# A nanobody against muconolactone Delta-isomerase

The target is muconolactone Delta-isomerase from Variovorax. The site combines helical residues, including Glu19, Ala22 and Leu23, with loops carrying His14, Phe15, Pro72 and Phe76.

Target sequence: MQFMLNIDFTMPAHFTPQEALALRGLENAHALALMEQKVLLGIWRVVGRTSNFSLWQAPTLEALHATLSALPMFPFMKIQVTPLIEHPVAAAFAQHHEGGLA

Starting nanobody: QVQLVESGGGLVRPGGSLRLSCAASGSISSFLAMGWYRQAPGKQRELVARIFRDGTTAYADSVKGRFTISRDNAKNAVYLQMNSLKPEDTAVYYCNAIPSRREAPEYWGQGTQVTVSS

Co-folded model of the target and the binder:
Amino acid sequence: MQFMLNIDFTMPAHFTPQEALALRGLENAHALALMEQKVLLGIWRVVGRTSNFSLWQAPTLEALHATLSALPMFPFMKIQVTPLIEHPVAAAFAQHHEGGLA
Amino acid sequence: QVQLVESGGGLVRPGGSLRLSCAASGSISSFLAMGWYRQAPGKQRELVARIFRDGTTAYADSVKGRFTISRDNAKNAVYLQMNSLKPEDTAVYYCNAIPSRREAPEYWGQGTQVTVSS
């Protein structure tokens, strides 16, 4: 199953720049691992904000929640989840171009 | 729900060393981060050192190279090794813990006094 997430977060107000950098580094390392596992399929910065839109793959809602809950920045996230299905145009394109990647 | 108890404070001469300990009443392996703050009389509480679950650390500029934070998950403890102490390090030192759960409050200890004077 695929999901588009809109994730917004607020760093704790008392964090120094060094603490914020360390936490972001830890989060980024987890996100890269999830991309290697094809659980996180894409991630985009919202221009001018610290939020993102990201494309996730999980077999169930429970699996998605468990994965998100393990992220270092989870305590500071506001998450909107939009479930997705394959669009007929994407399916048609993949059939004609033998290599459509997911 | 989790209690943090600091120990190891005291009086030390300039250039001396102290090791602070923070014992938790429960498992610290589930915390996102633990840290040390300090507050001198008439000053705001400030970060001294932070350690994250993966071992990544952050230090205040004023203590870099002199202080080292570490954790021992088996003992449910966090430590602050303080070397080359200066009179400016005189403060009450507080242990802090940040849970991994959403909307959970941070935990604070009661503090331990460190006094650096001749």
């Amino acid at each position: 199953m695929q999901f588009m997430l809109n994730i917004d977060f607020t760093m704790p107000a008392h964090f120094t720049p060094q603490e914020a950098l360390a936490l972001r580094g830890l989060e980024n390392a987890h996100a890269l691992a999830l991309m290697e596992q094809k659980v996180l399929l894409g991630i985009w910065r919202v221009v001018g904000r610290t939020s993102n839109f990201s494309l996730w793959q999980a077999p169930t809602l429970e699996a998605l929640h468990a994965t998100l809950s393990a992220l270092p920045m989870f305590p500071f996230m506001k998450i909107q989840v939009t479930p997705l299905i394959e669009h007929p145009v994407a399916a048609a394109f993949a059939q004609h171009h033998e290599g459509g990647l997911a | 729900q989790v209690q943090l108890v600091e120990s190891g404070g005291g009086l030390v001469r300039p250039g001396g060393s102290l090791r602070l300990s923070c014992a938790a009443s429960g498992s610290i392996s589930s915390f996102l981060a633990m840290g040390w703050y300090r507050q001198a009389p008439g000053k705001q509480r400030e970060l001294v050192a932070r350690i994250f679950r993966d071992g990544t650390t952050a230090y205040a500029d004023s203590v870099k190279g002199r202080f080292t934070i570490s954790r021992d998950n088996a003992k449910n403890a966090v430590y602050l090794q303080m070397n080359s102490l200066k009179p400016e390090d005189t403060a009450v030192y507080y242990c802090n813990a940040i849970p991994s759960r959403r909307e959970a409050p941070e935990y604070w200890g009661q503090g331990t006094q460190v006094t650096v004077s001749s």

Numbering is sequential along each chain, and every swap is in the nanobody. All structures and outcomes here are computed predictions, with no assay behind them. Each variant is built on and compared with the working design, the best so far.

## The binding loops and the target's hydrophobic surface

Problem: What follows from Leu32 to Ile in CDR1 and Phe52 to Lys in CDR2?

Solution: The variant is predicted to bind much worse and has no reliable pose. Leu32 packs against target Leu23, Pro72 and Phe76, and Phe52 against target Phe15, Ala22 and Leu23. Lysine probably suits this greasy surface poorly, though neither swap is tested alone.

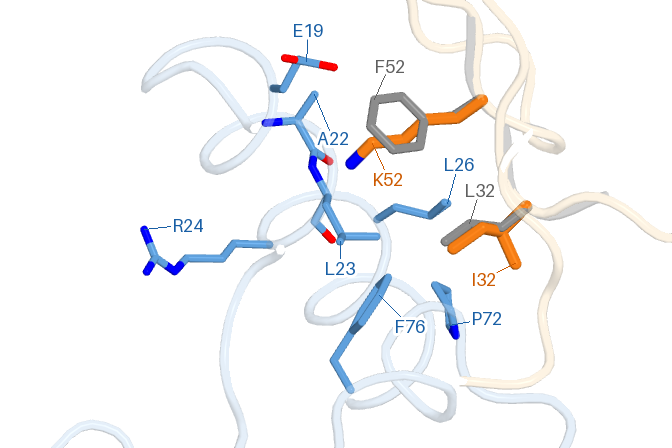
Phe52 to Lys and Leu32 to Ile on the earlier pose near target Leu23 and Phe76, with old side chains gray, new ones orange and target residues blue. These views use one predicted model apiece and draw its polar contacts as dashes; the description keeps to bonds found in a majority of the models.

Problem: How do Arg53 to Phe and Ala58 to Val in CDR2 fare with Glu103 to Gln in CDR3?

Solution: The calculation favors them, and all three enter the working design. Phe53 rests on target Pro72, which arginine only grazed. Val58 keeps alanine's contacts with target Gln18 and Glu19, while Gln103 begins to brush target Pro75, Met77 and Lys78. Added nonpolar packing may explain the shared gain.

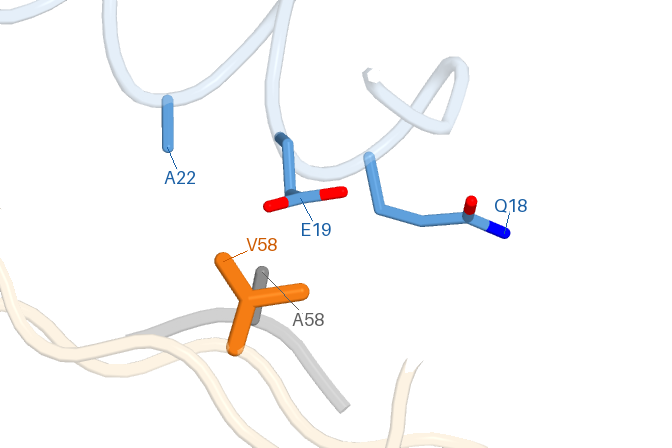
Ala58 to Val beside target Gln18, Glu19 and Ala22.

Problem: What about Leu32 to Phe with Arg50 to Tyr in CDR2?

Solution: Affinity is expected to fall sharply, and no dependable pose emerges. Tyrosine cannot replace Arg50's salt bridge to target Glu19, and phenylalanine may crowd leucine's space.

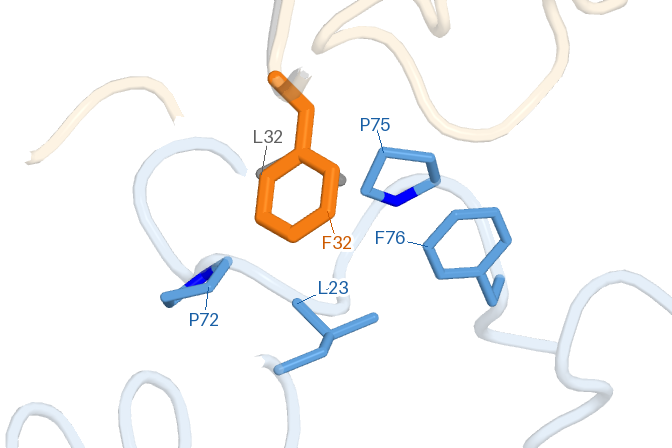
Leu32 to Phe on the earlier pose near target Leu23, Pro72 and Phe76.

Problem: How do Leu32 to Glu and Phe53 to Ser compare?

Solution: Predicted binding is about unchanged, and the working design stays. Glu32 keeps target Pro72 and trades Leu23 and Phe76 for Pro75, while Ser53 has no lasting contact. The contacts do not explain this tolerance.

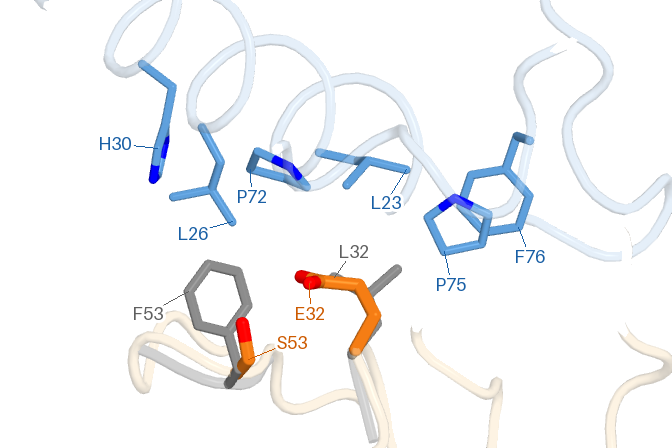
Leu32 to Glu and Phe53 to Ser near target Leu23, Pro72 and Pro75.

Problem: What happens with Leu32 to Trp and, in CDR3, Ile98 to Leu?

Solution: The pair is predicted to bind worse. Trp32 touches only target Pro75, and Leu98 keeps target Phe15 but loses Phe76. Both positions release Phe76, suggesting that shape matters as well as hydrophobicity.

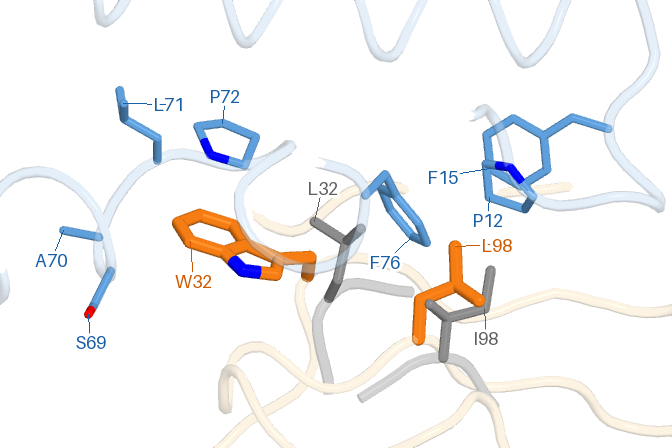
Leu32 to Trp and Ile98 to Leu near target Phe15, Pro72 and Phe76.

Problem: What do Phe53 to Trp and Gln103 to Ile do?

Solution: They are disfavored by the calculation. Trp53 adds target His30 to its Pro72 contact, but Ile103 loses glutamine's light touch, and the binder's Arg102 slips off target Phe74 and Met77. The CDR3 losses may outweigh the larger ring.

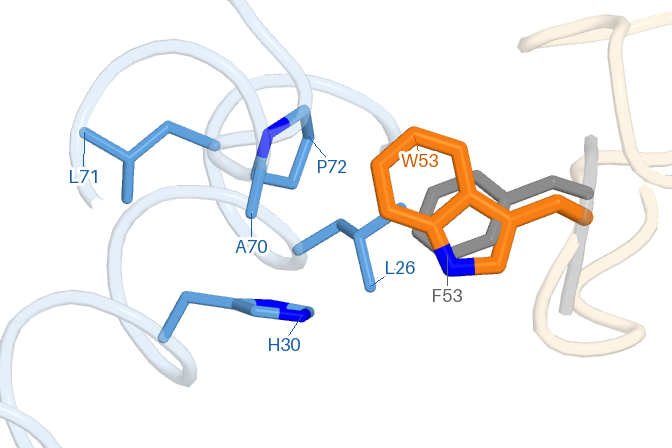
Phe53 to Trp near target His30 and Pro72.

Problem: And Phe53 to Tyr with Ala104 to Gly in CDR3?

Solution: This variant is predicted to bind better and becomes the working design. Tyr53 retains target Pro72, reaches Leu26 and hydrogen-bonds to His30, a plausible benefit of its hydroxyl. Position 104 has no steady contact either way, but glycine may let CDR3 resettle, as the binder's Arg101 now meets target Ala70.

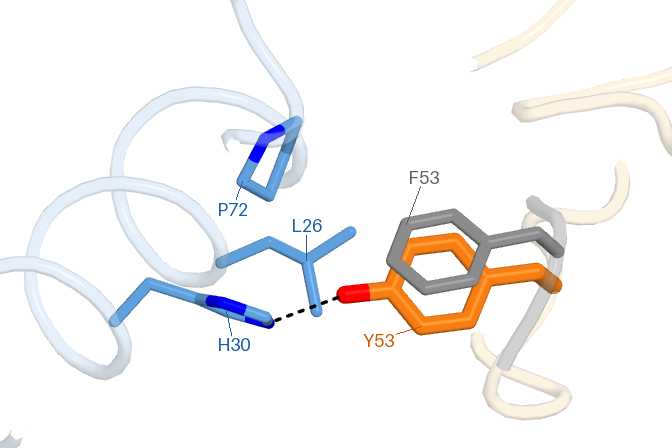
Phe53 to Tyr beside target Leu26, His30 and Pro72.

Problem: What results from Phe52 to Glu and Tyr53 to Asp?

Solution: The calculation strongly disfavors them and finds no trustworthy pose. Two acids replace rings covering target Ala22, Leu23, Leu26 and Pro72, and burying charge there is probably costly.

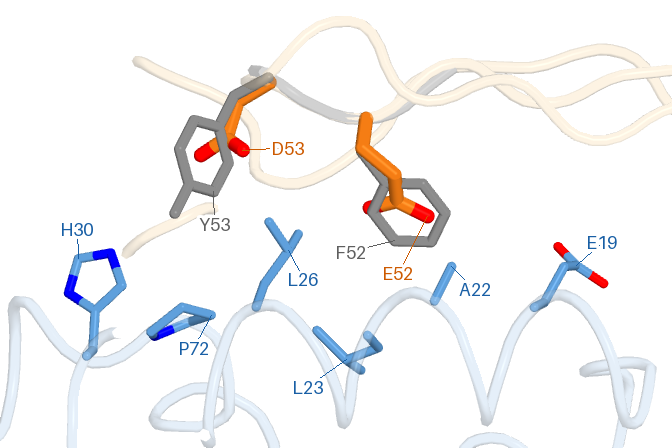
Phe52 to Glu and Tyr53 to Asp on the earlier pose near target Leu23, Leu26 and Pro72.

## CDR3 and its supporting positions

Problem: How do the CDR3 swaps Arg101 to Lys, Gln103 to Glu and Glu106 to Gln fare?

Solution: They are expected to reduce affinity greatly. In the working design, Gln103 now hydrogen-bonds to the backbone of target Phe74 and Met77. Glutamate, lacking the amide's donor group, makes neither bond. Lys101 leaves target Ala70, while Gln106 preserves the bond to target His14, so the first two swaps are the likelier causes.

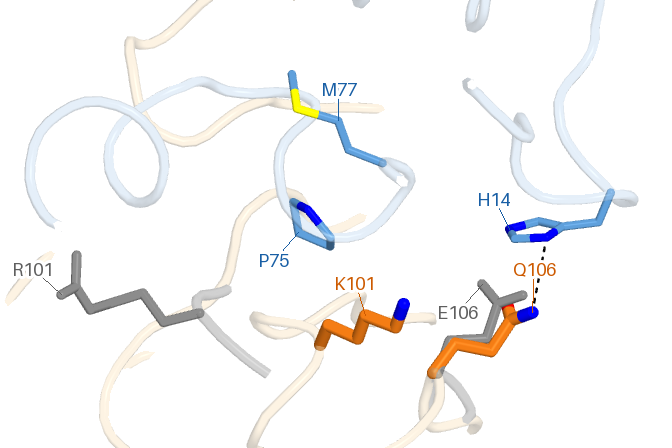
Arg101 to Lys and Glu106 to Gln near target His14, Pro75 and Met77, with the old binder laid onto the new pose.

Problem: What comes of Ala33 to Ser in CDR1 and Pro105 to Glu in CDR3?

Solution: The variant is predicted to bind much better, and both swaps are kept. Neither position steadily touches the target, before or after. Elsewhere, Arg50 gains target Phe15 and Arg101 hydrogen-bonds to target Ser69, while Asp54 eases off target Leu26. The effect may be indirect, through loop shape.

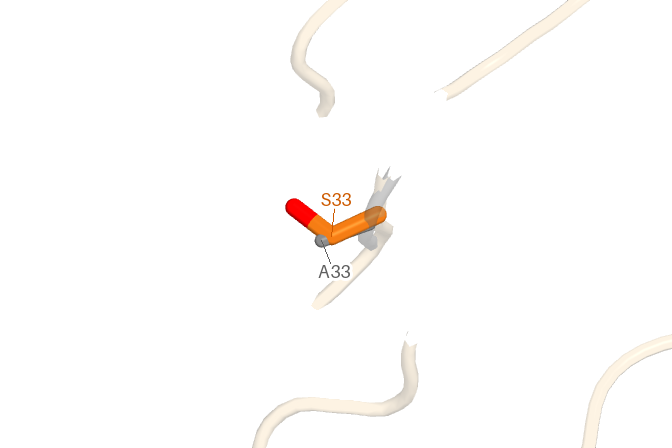
Ala33 to Ser, with no target residue close enough to draw.

Problem: What is the effect of Arg50 to Val with Tyr53 to Asp?

Solution: Predicted binding is far worse. Val50 touches target Leu26 instead of Phe15 and Glu19, forfeiting the salt bridge, and Asp53 loses target His30 and Pro72. Two polar anchors disappear together, which probably explains the drop.

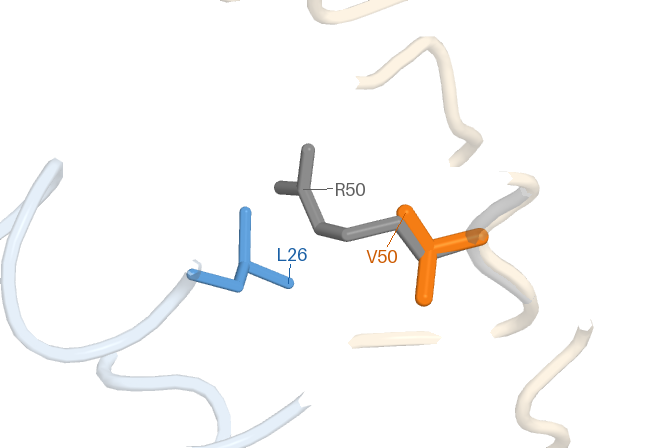
Arg50 to Val near target Leu26, with the old binder laid onto the new pose.

Problem: What about Asp54 to Ser in CDR2, with Gly104 to Asn and Glu106 to Gln?

Solution: These are heavily disfavored by the calculation, leaving no credible pose. Asp54 only skims target Leu26, and Glu106 bonds to target His14. Gly104 now makes a backbone-to-backbone hydrogen bond with target Pro75, which a side chain might disturb.

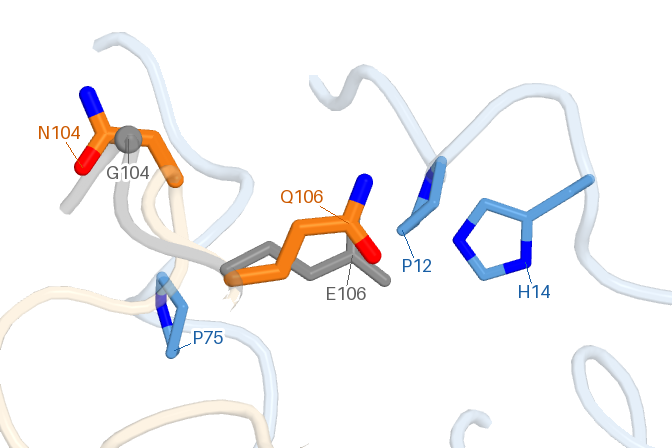
Glu106 to Gln and Gly104 to Asn on the earlier pose near target His14 and Pro75.

Problem: How do Arg50 to Gln, Arg101 to Lys and Arg102 to Ser compare?

Solution: The trio is expected to reduce affinity. Gln50 touches target Glu19 without a salt bridge, and Lys101 touches target Ser69 without a hydrogen bond. Position 102 just brushes target Phe74 and Pro75 either way, so it probably matters least.

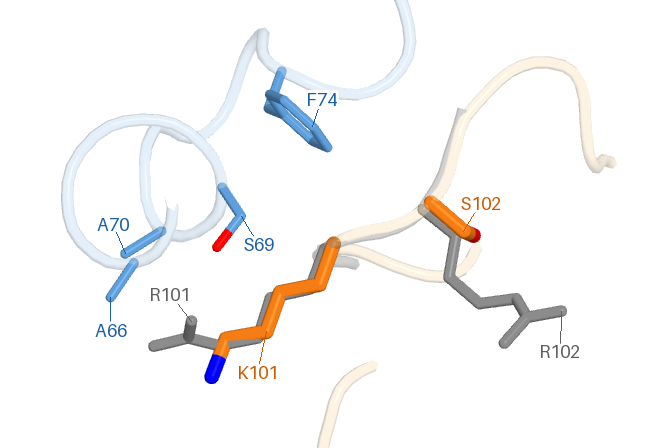
Arg101 to Lys and Arg102 to Ser near target Ser69, Ala70 and Phe74.

Problem: What follows from Ile98 to Asp and Arg101 to Ser?

Solution: The pair is predicted to bind much worse. Asp98 exchanges packing on target Phe15 and Phe76 for a hydrogen bond to His14, and Ser101 loses target Ser69 and Ala70. New polar bonds apparently cannot repay these losses.

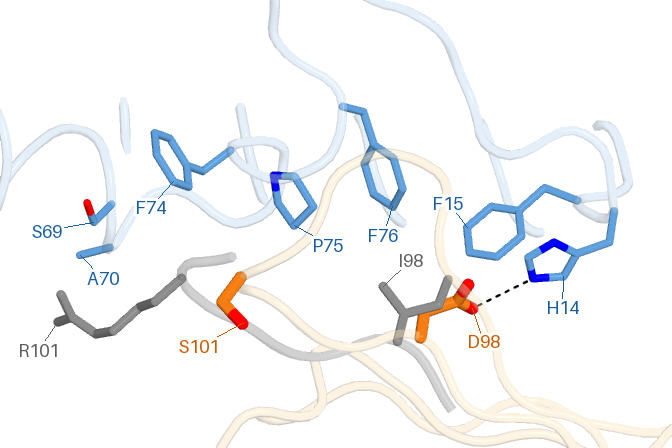
Ile98 to Asp and Arg101 to Ser near target His14, Phe15, Ser69 and Phe76.

Problem: What do Tyr53 to Ser, Arg101 to Ser and Gln103 to Glu do?

Solution: A large loss of affinity is expected. Ser53 releases target His30 and Pro72, while Ser101 and Glu103 merely graze target Pro75. All three positions lose their hydrogen bonds, so the cost cannot be pinned on one.

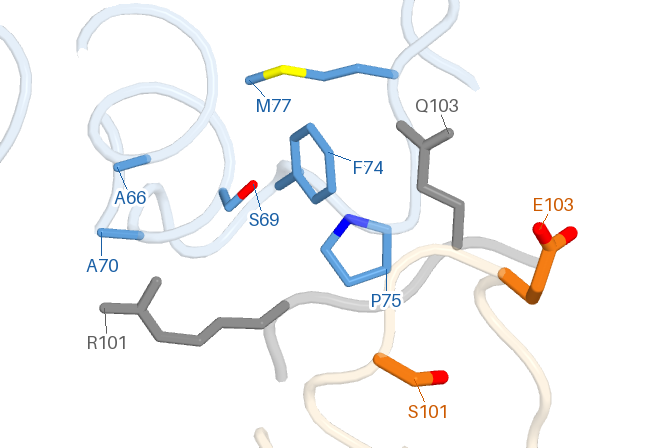
Gln103 to Glu and Arg101 to Ser near target Ser69, Phe74 and Met77.

## CDR2 and CDR3 across the site

Problem: How does Val58 to Lys fare alongside Arg101 to Gln?

Solution: The calculation strongly disfavors the variant, whose pose is uncertain. Lysine may be too long for valine's place against target Gln18 and Glu19, and glutamine may not reproduce arginine's hold on target Ser69 and Ala70.

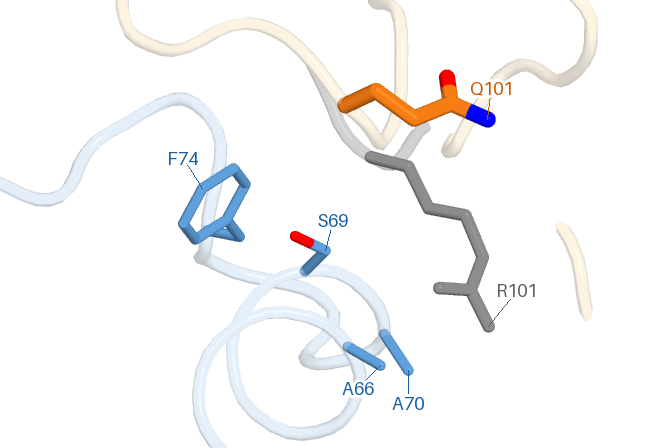
Arg101 to Gln near target Ala66, Ser69 and Ala70.

Problem: What happens with Ile98 to Val and Arg101 to Asn?

Solution: They are predicted to bind worse. Val98 keeps target Phe76 but trades Phe15 for Pro75. Asn101 bonds to the backbone of target Ser69 but loses the packing there and on Ala70. Both shorter side chains seem to fill the site less well.

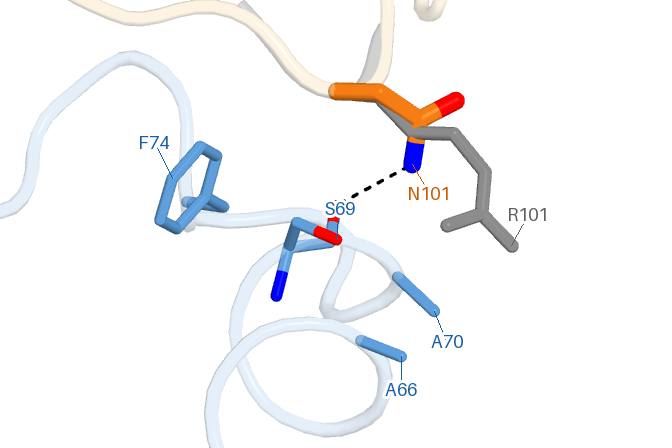
Arg101 to Asn near target Ser69 and Ala70.

Problem: What results from Val58 to Ala and Gln103 to Glu?

Solution: Restoring these starting residues is expected to reduce affinity sharply. Ala58 still meets target Gln18 and Glu19, whereas Glu103 loses the backbone bonds to target Phe74 and Met77, making it the likelier cause. The binder's Arg101 also loses its bond to target Ser69.

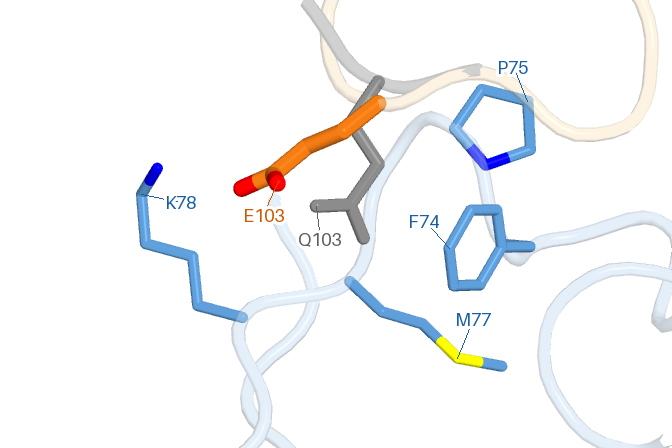
Gln103 to Glu beside target Phe74, Pro75, Met77 and Lys78.

Problem: What about Arg50 to Lys and Phe52 to His?

Solution: The variant is predicted to bind far worse, with no convincing pose. Lysine keeps the charge but may miss arginine's geometry at target Glu19, and histidine is a more polar partner for target Ala22, Leu23 and Leu26.

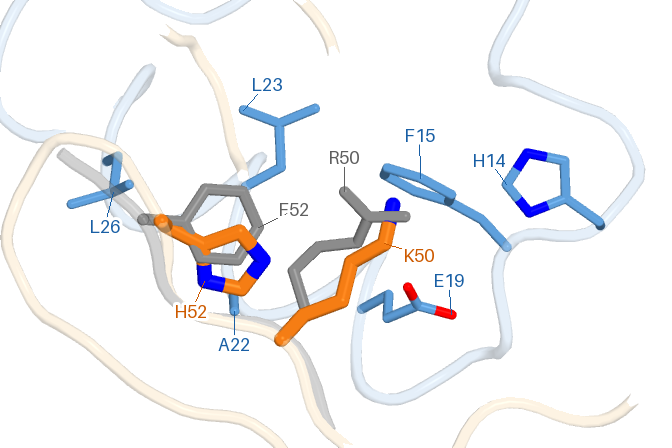
Phe52 to His and Arg50 to Lys on the earlier pose near target Glu19, Ala22 and Leu23.

## The whole interface

The best design carries Ser33, Tyr53, Val58, Gln103, Gly104 and Glu105. It is predicted to bind much better than the start, with a confidently modelled interface.

Final nanobody: QVQLVESGGGLVRPGGSLRLSCAASGSISSFLSMGWYRQAPGKQRELVARIFYDGTTVYADSVKGRFTISRDNAKNAVYLQMNSLKPEDTAVYYCNAIPSRRQGEEYWGQGTQVTVSS

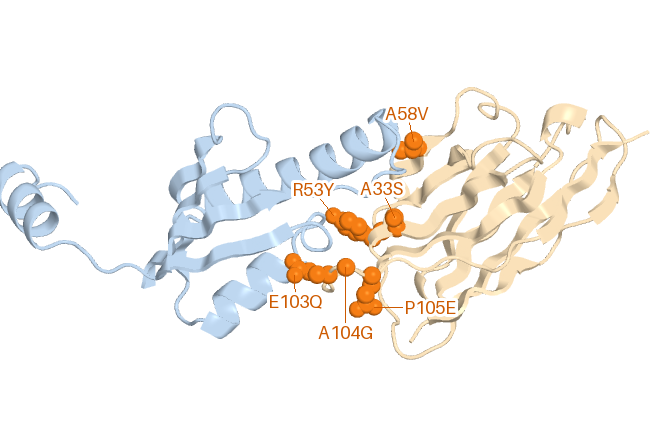
The final complex, with the target pale blue, the binder pale orange and side chains that differ from the start as orange spheres.

The predictions favor hydrophobic side chains of the right shape: Phe52 on the target helix around Leu23, Ile98 against target Phe15 and Phe76, and compact Val58 by target Gln18 and Glu19. Leu32 covers target Pro72 and Phe76, although one variant tolerates glutamate there.

Around this core, they favor Arg50 pairing with target Glu19, Tyr53 bonding to target His30, Arg101 reaching target Ser69, and Gln103 and Gly104 bonding to the target backbone from Phe74 to Met77. The binder's Glu106, with framework Tyr37 and Trp108, holds target His14. Ser33 and Glu105 are favored together without direct contact.

Because every variant combines swaps, single-position advice remains inference. The predictions favor avoiding polar or charged replacements at 52, aspartate at 53 or 98, glutamate at 103, large rings at 32, and replacement of the arginines at 50 and 101, even by lysine.